Student: The target is a fibronectin type-III domain-containing protein from Sphingobacterium, possibly just one domain of it: MPTPLSNCQVSINNDVIDLIWDADDQYSDNVYKINLVLLDPFNESHLRTSIASVSEGSCSVQFDWLKRKTTDFHVYVGIWDTLDGGFSNSIYCGVI

The starting binder is a nanobody: QVQLQESGGGLVQAGGSLRLSCAASGYTFSKNGSGWYRQAPGKEREFVAAINKKGRTLYADSVKGRFTISRDNAKNTVYLQMNSLKPEDTAVYYCAAGDQEYGNYWYWGQGTQVTVSS

Structure prediction before any mutation:
């Protein structure tokens, strides 16, 4: 298994999700991207791909519908290798 | 073996400031992430601030603009500068560190009490 992300934390301000993470130096190339999954308690998922390069260590993502959410969402992120098509296991960052 | 030691807590009047410190042994903050959590009596521990190895920071909405997390790599120490303190900031503050397989911290300090009086 490729080394997963580590030390992921998430926060929300209005309709913006802010994320930070650490990654192994092997993911320094810009071909490695972050994918984001939000899960609600009804097991519906909301996916965003390529929201940042892994090497950036942080990003902000806006979701218009977050102003209307009525439940907590669990946040997961994973690494996508855009050259080889491989994905890491997602890691849990927290709840918003 | 990782050891985290918090310091800098105390009693302060509302509107005042405190700086918390977390010194580590067996863990290198410049190569790994760290953060601060707090727990008030009768409440669950809540996230306050985090800093990753690249120096990116993240804050709970309730403390944005008032608290600043920082790191001194030469001293292997993480700080939480707390300004404009409010009574609702009263809690035990915990330093957290670790590279958990799935993104959570494994190591916690003993905690330091912060009490904000009116």
């Amino acid at each position: 298994m490729p080394t997963p992300l580590s030390n992921c934390q998430v926060s929300i301000n209005n309709d913006v999700i802010d994320l930070i993470w650490d990654a192994d130096d092997q993911y320094s190339d810009n071909v490695y991207k972050i994918n984001l999954v939000l899960l609600d308690p009804f097991n519906e998922s909301h996916l965003r791909t390529s929201i940042a390069s892994v090497s950036e260590g942080s990003c902000s993502v806006q979701f218009d519908w977050l102003k209307r959410k009525t439940t907590d969402f669990h946040v997961y992120v994973g690494i996508w290798d855009t050259l080889d098509g491989g994905f890491s296991n997602s890691i849990y960052c927290g709840v918003i | 073996q990782v050891q985290l030691q918090e310091s800098g807590g105390g009693l302060v009047q509302a509107g005042g400031s405190l700086r918390l410190s977390c010194a580590a042994s067996g863990y290198t903050f410049s190569k790994n992430g760290s953060g601060w959590y707090r727990q008030a009596p009768g409440k669950e521990r809540e996230f306050v601030a985090a800093i990753n190895k690249k120096g990116r920071t993240l804050y709970a909405d309730s403390v944005k603009g008032r608290f600043t997390i920082s790191r001194d790599n030469a001293k292997n120490t993480v700080y939480l500068q707390m300004n404009s303190l409010k009574p609702e900031d009263t809690a035990v503050y915990y330093c957290a560190a670790g590279d958990q397989e799935y993104g959570n911290y494994w190591y916690w300090g003993q905690g330091t009490q912060v009490t904000v009086s009116s």

Where is the site on the target?

Tutor: Mostly on strands, at S6 to N13, D18, I20 to D22, S58, I91 and Y92, with nearby loops and helical S55 and E56. Numbering is sequential along each chain, and mutations always refer to the binder. Every structure and outcome here is computed rather than measured.

Student: G33 in CDR1 makes a backbone hydrogen bond to target D22, and N104 in CDR3 grazes target Y92. How does G33M+N104G compare with the start in affinity?

Tutor: It is predicted to far outperform it and becomes the running best. M33 keeps that bond and packs against target N7, C8, I20 and W21, while G104 bonds backbone to backbone with target S6. Methionine may fill empty space and glycine allow a closer approach, but the credit cannot be divided.

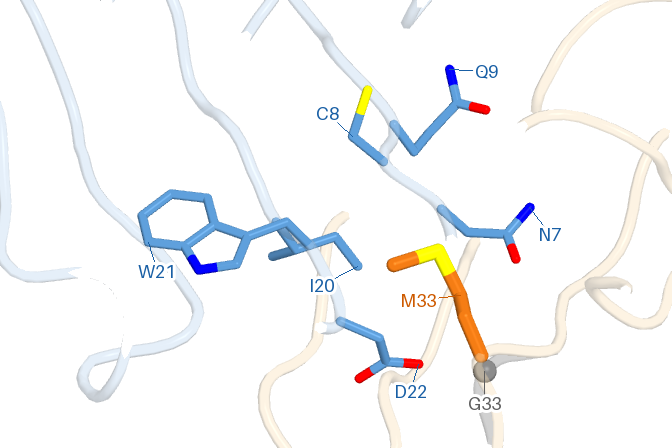
G33M by target N7, I20, W21 and D22, with the old side chain gray, the new orange and the target blue. These views use one predicted model apiece and draw its polar contacts as dashes; the discussion ignores those that don't recur across predictions.

Student: L58 in CDR2 rests on target Q9, V10, S11, D18 and I20, and G104 bonds to S6. Would binding be better or worse after L58F+G104T?

Tutor: Much worse, by prediction, with no reliable placement on the target. Either larger side chain might crowd the strands.

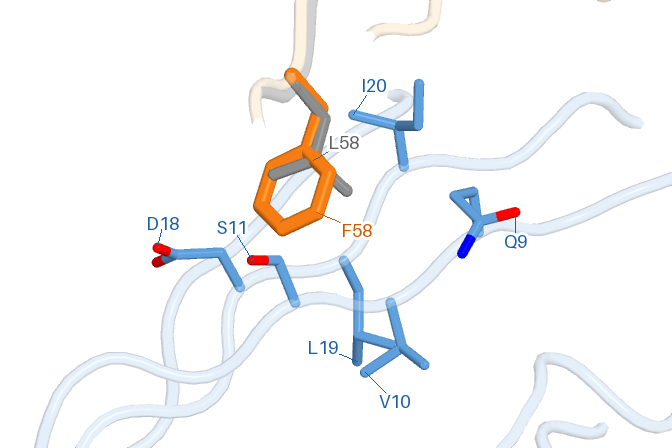
L58F, overlaid on the earlier pose, by target Q9, S11 and I20.

Student: Would ordering L58I alone, at that same strand contact, give me a better binder?

Tutor: No, a worse one is predicted. I58 keeps leucine's partners and adds target L19, while binder K54 leaves target S55. These contacts do not clearly explain the drop.

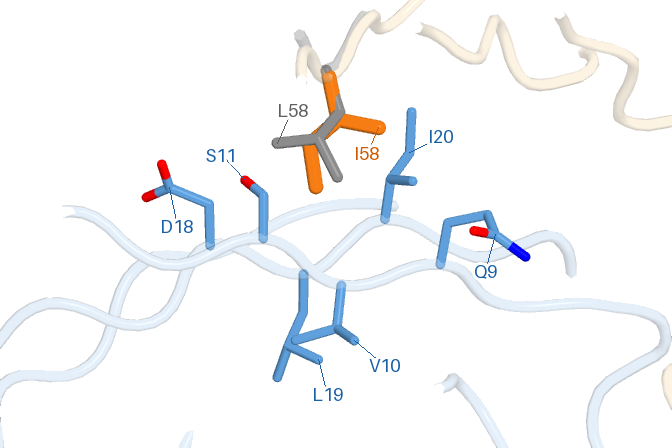
L58I by target S11, L19 and I20.

Student: In CDR2, N52 touches target I20 and hydrogen-bonds to the backbone of W21 and G57, while K54 touches target S55. Does N52F+K54Y disrupt association?

Tutor: Yes, severely in the prediction, which finds no convincing arrangement. Phenylalanine cannot make asparagine's side-chain bonds, though the tyrosine may also contribute.

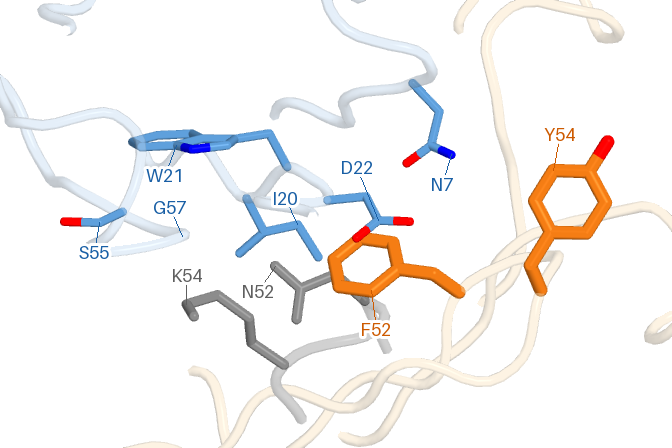
N52F+K54Y by target W21, S55 and G57.

Student: K53 in CDR2 hydrogen-bonds to target D22 and A23 and forms a salt bridge with D25. G103 in CDR3 brushes target L5 and S6. How does K53Y+G103L compare with the running best?

Tutor: Its predicted affinity falls far short, and its position is uncertain. Losing a positive charge beside the aspartates is a plausible cause, as is leucine's bulk.

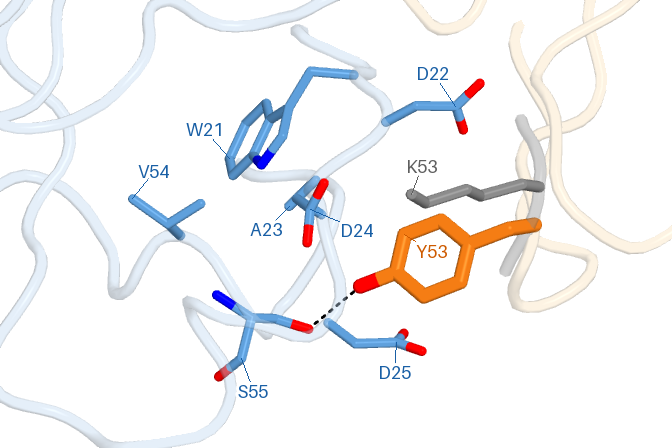
K53Y by target D22, A23 and D25.

Student: R56 in CDR2 touches target I20 and S58 and hydrogen-bonds to the E56 backbone. Is binding better or worse after R56F?

Tutor: Better, as modelled, so this is the new running best. F56 lies against target G57 and S58, and binder A50 packs on target Q9, although binder K54 and D61 lose contacts. A flat ring probably suits the exposed backbone around a glycine.

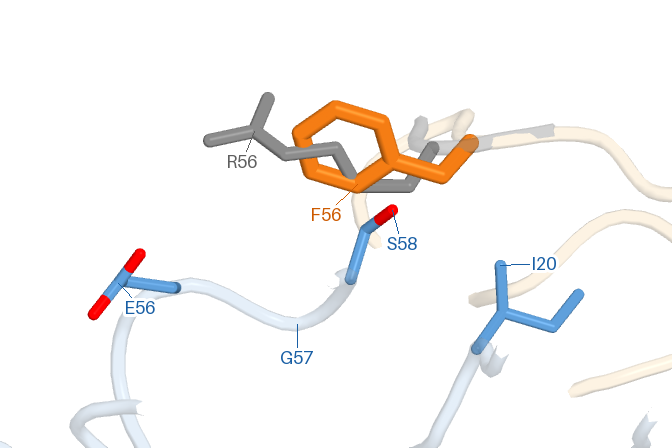
R56F by target E56, G57 and S58.

Student: N32 in CDR1 grazes target D22, and G103 skims target L5, S6 and I91. Would ordering N32H+G103P give me a better binder?

Tutor: Yes, a better one is expected, and both mutations carry forward. H32 still only grazes D22, but P103 packs against target P4, and binder M33 now packs on D22 too. Proline may steady CDR3, though neither mutation is isolated.

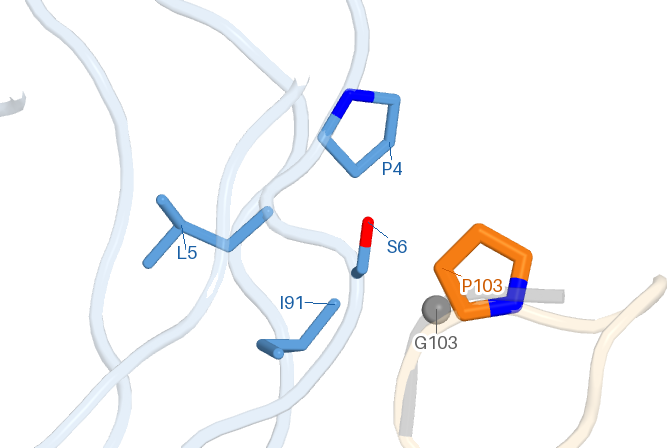
G103P by target P4, L5 and S6.

Student: L58 still covers target Q9 to S11, D18 and I20. In this background, does L58I disrupt association?

Tutor: No, predicted association is about unchanged, and leucine stays. Isoleucine again adds target L19, so an extra contact need not bring a gain.

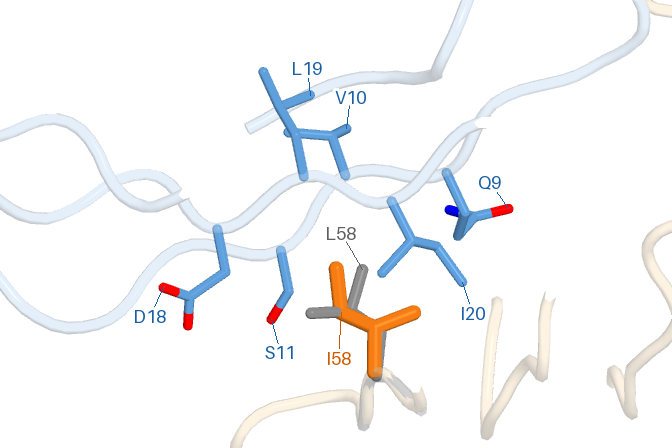
L58I by target Q9, D18 and L19.

Student: F56 lies on target G57 and S58, and G98 in CDR3 barely reaches target N7. How does F56P+G98E compare?

Tutor: It falls far short in predicted affinity, without a dependable pose. Proline removes the aromatic face and may distort CDR2, while glutamate may not fit near N7.

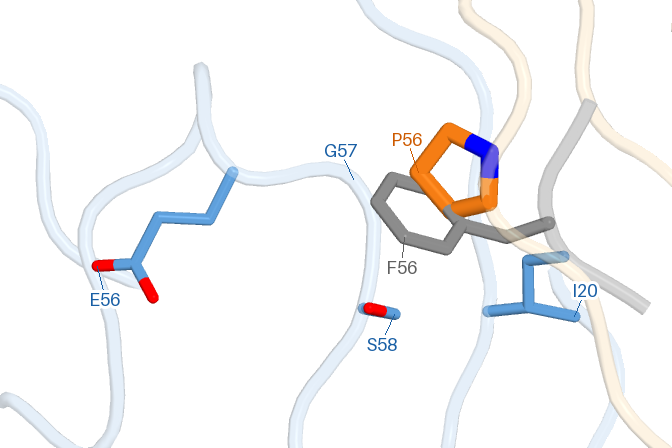
F56P by target G57 and S58.

Student: Would binding be better or worse after N52G, at the asparagine that bonds to target W21 and G57?

Tutor: Worse, according to the prediction. G52 only brushes target I20 and D22. Binder K54 and F56 gain contacts with target S55 and E56, respectively, but these apparently cannot replace the lost hydrogen bonds.

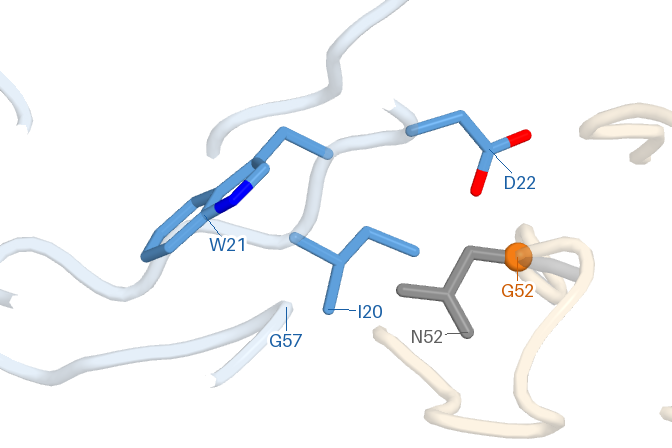
N52G by target I20, W21 and G57.

Student: L58 spans the target's strands, and the backbone of Y105 in CDR3 bonds to target N7. Would ordering L58S+Y105L give me a better binder?

Tutor: No, a much worse one is predicted. S58 reaches only target I20, and L105 has no lasting contact. Binder Y59 loses its bond to target S11, and binder W106 leaves N7. Serine is probably too small to cover the patch, but either mutation could loosen the interface.

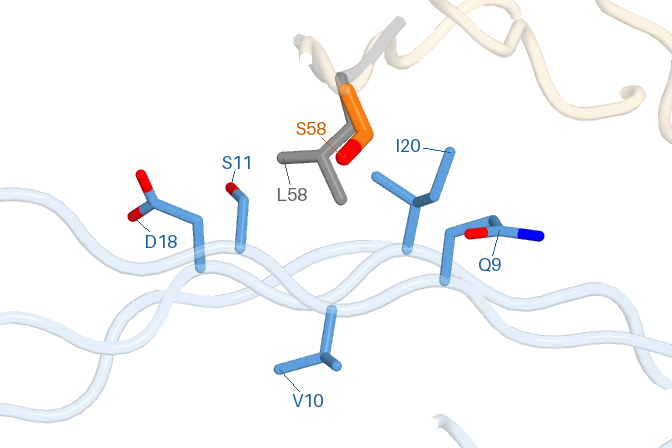
L58S by target Q9, S11 and I20.

Student: N52 and L58 both touch target I20. Does N52G+L58K disrupt association?

Tutor: Yes, the modelled disruption is large, and no trustworthy pose emerges. N52G is already unfavorable alone, and a charge on leucine's packing surface probably adds to the cost.

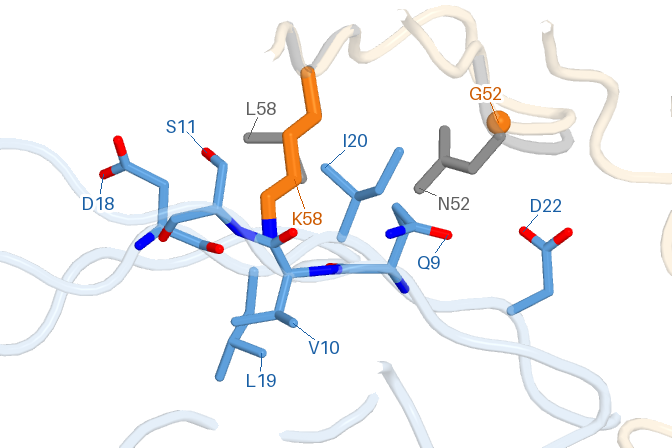
N52G+L58K, overlaid on the earlier pose, by target S11, I20 and D22.

Student: W106 in CDR3 packs against target N7. How does W106R compare with the running best?

Tutor: It falls short in predicted affinity. R106 finds no steady partner. Binder G104 and Y105 form new bonds to target N7 and Q9, but the Y105 bond to N7 disappears, as do binder Y59's bond to S11 and binder P103's contact with P4. Tryptophan's broad ring may keep the loop seated.

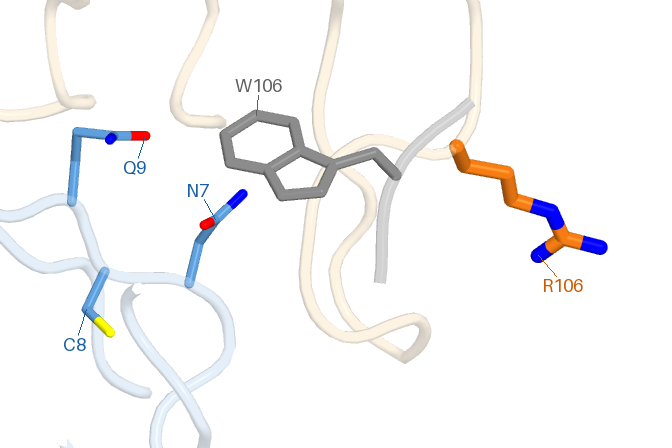
W106R by target N7, C8 and Q9.

Student: Next to L58 and its strand patch, Y59 bonds through its backbone to target S11. Is binding better or worse after L58H+Y59R?

Tutor: Far worse, the prediction suggests, with no well-defined complex. Arginine could in principle keep a backbone bond, so polar histidine is a suspect, but the two are not separated.

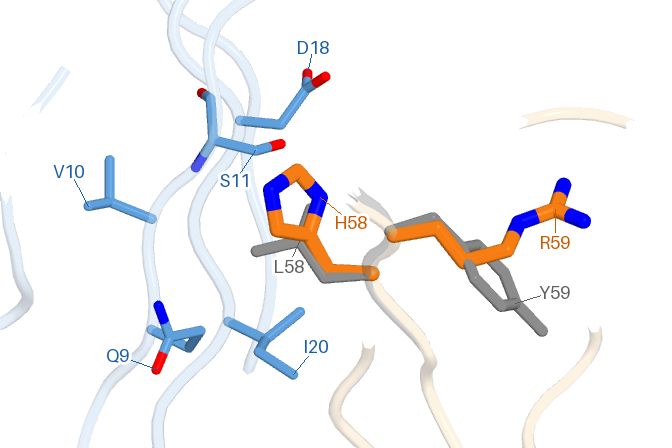
L58H+Y59R, overlaid on the earlier pose, by target V10, S11 and I20.

Student: G104 pairs its backbone with that of target S6. Would ordering G104Q give me a better binder?

Tutor: No, a worse one is expected. Q104 keeps that bond, packs on target I91 and bonds to the Y92 backbone. However, binder P103 shifts from target P4 to S6, and binder Y105 loses its bond to N7. Making room for a side chain seems to displace the loop.

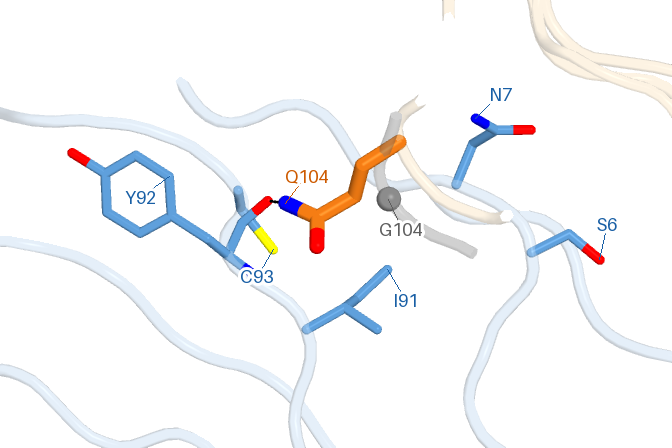
G104Q by target S6, I91 and Y92.

Student: With L58 on target Q9 to S11, D18 and I20, and Y105 bonded to target N7, does L58K+Y105F disrupt association?

Tutor: Yes, the computed association suffers badly, and the binder has no convincing placement. Y105F removes only a hydroxyl, so lysine is the likelier cause, despite the nearby negative charge of target D18.

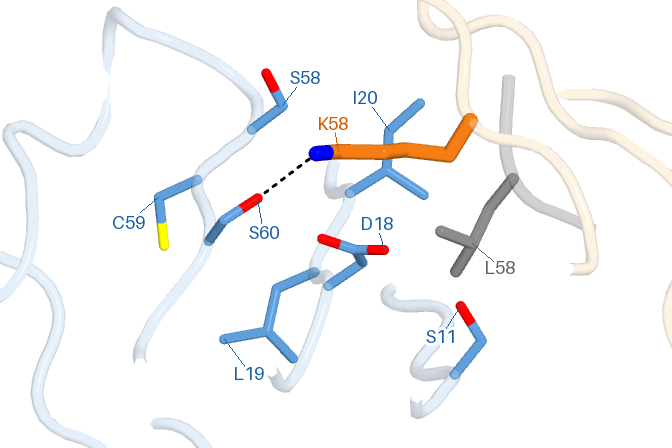
L58K by target S11, D18 and I20.

Student: Which design is best overall?

Tutor: The one with N32H+G33M+R56F+G103P+N104G, predicted to bind far better than the start, with a confidently modelled interface: QVQLQESGGGLVQAGGSLRLSCAASGYTFSKHMSGWYRQAPGKEREFVAAINKKGFTLYADSVKGRFTISRDNAKNTVYLQMNSLKPEDTAVYYCAAGDQEYPGYWYWGQGTQVTVSS

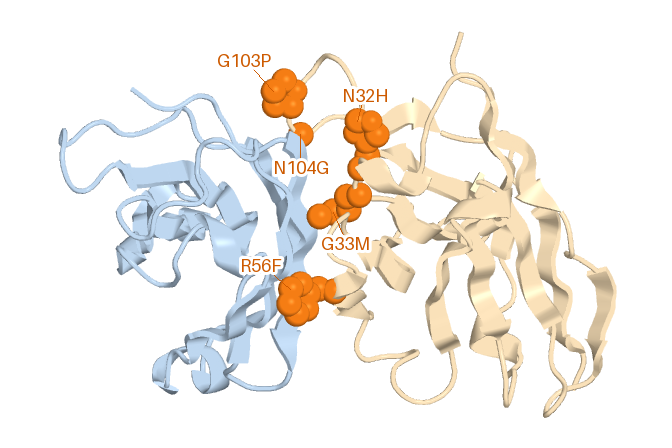
The final complex, with the target pale blue, the binder pale orange and side chains differing from the start as orange spheres.

Student: What does this target want from a binder?

Tutor: The predictions favor close packing on its strands, secured by hydrogen bonds. In CDR2, they favor leucine at 58, where isoleucine is at best equal, asparagine at 52 to bond to the target's backbone, and an aromatic ring at 56. In CDR3, they favor glycine at 104 and tryptophan at 106. Binder M33, beside target I20 and W21, and binder P103, on target P4, belong to favorable pairs, while the case for a positive K53 near target D25 is also indirect. Binder Y37, F47 and A50 meet target Q9, and the backbones of binder Y59 and Y105 hold target S11 and N7.

The predictions argue against stripping the side chain from 52, enlarging 104 or putting arginine at 106. Every mutant with a polar, charged or aromatic residue at 58 also fares far worse in them, though each carries a second mutation.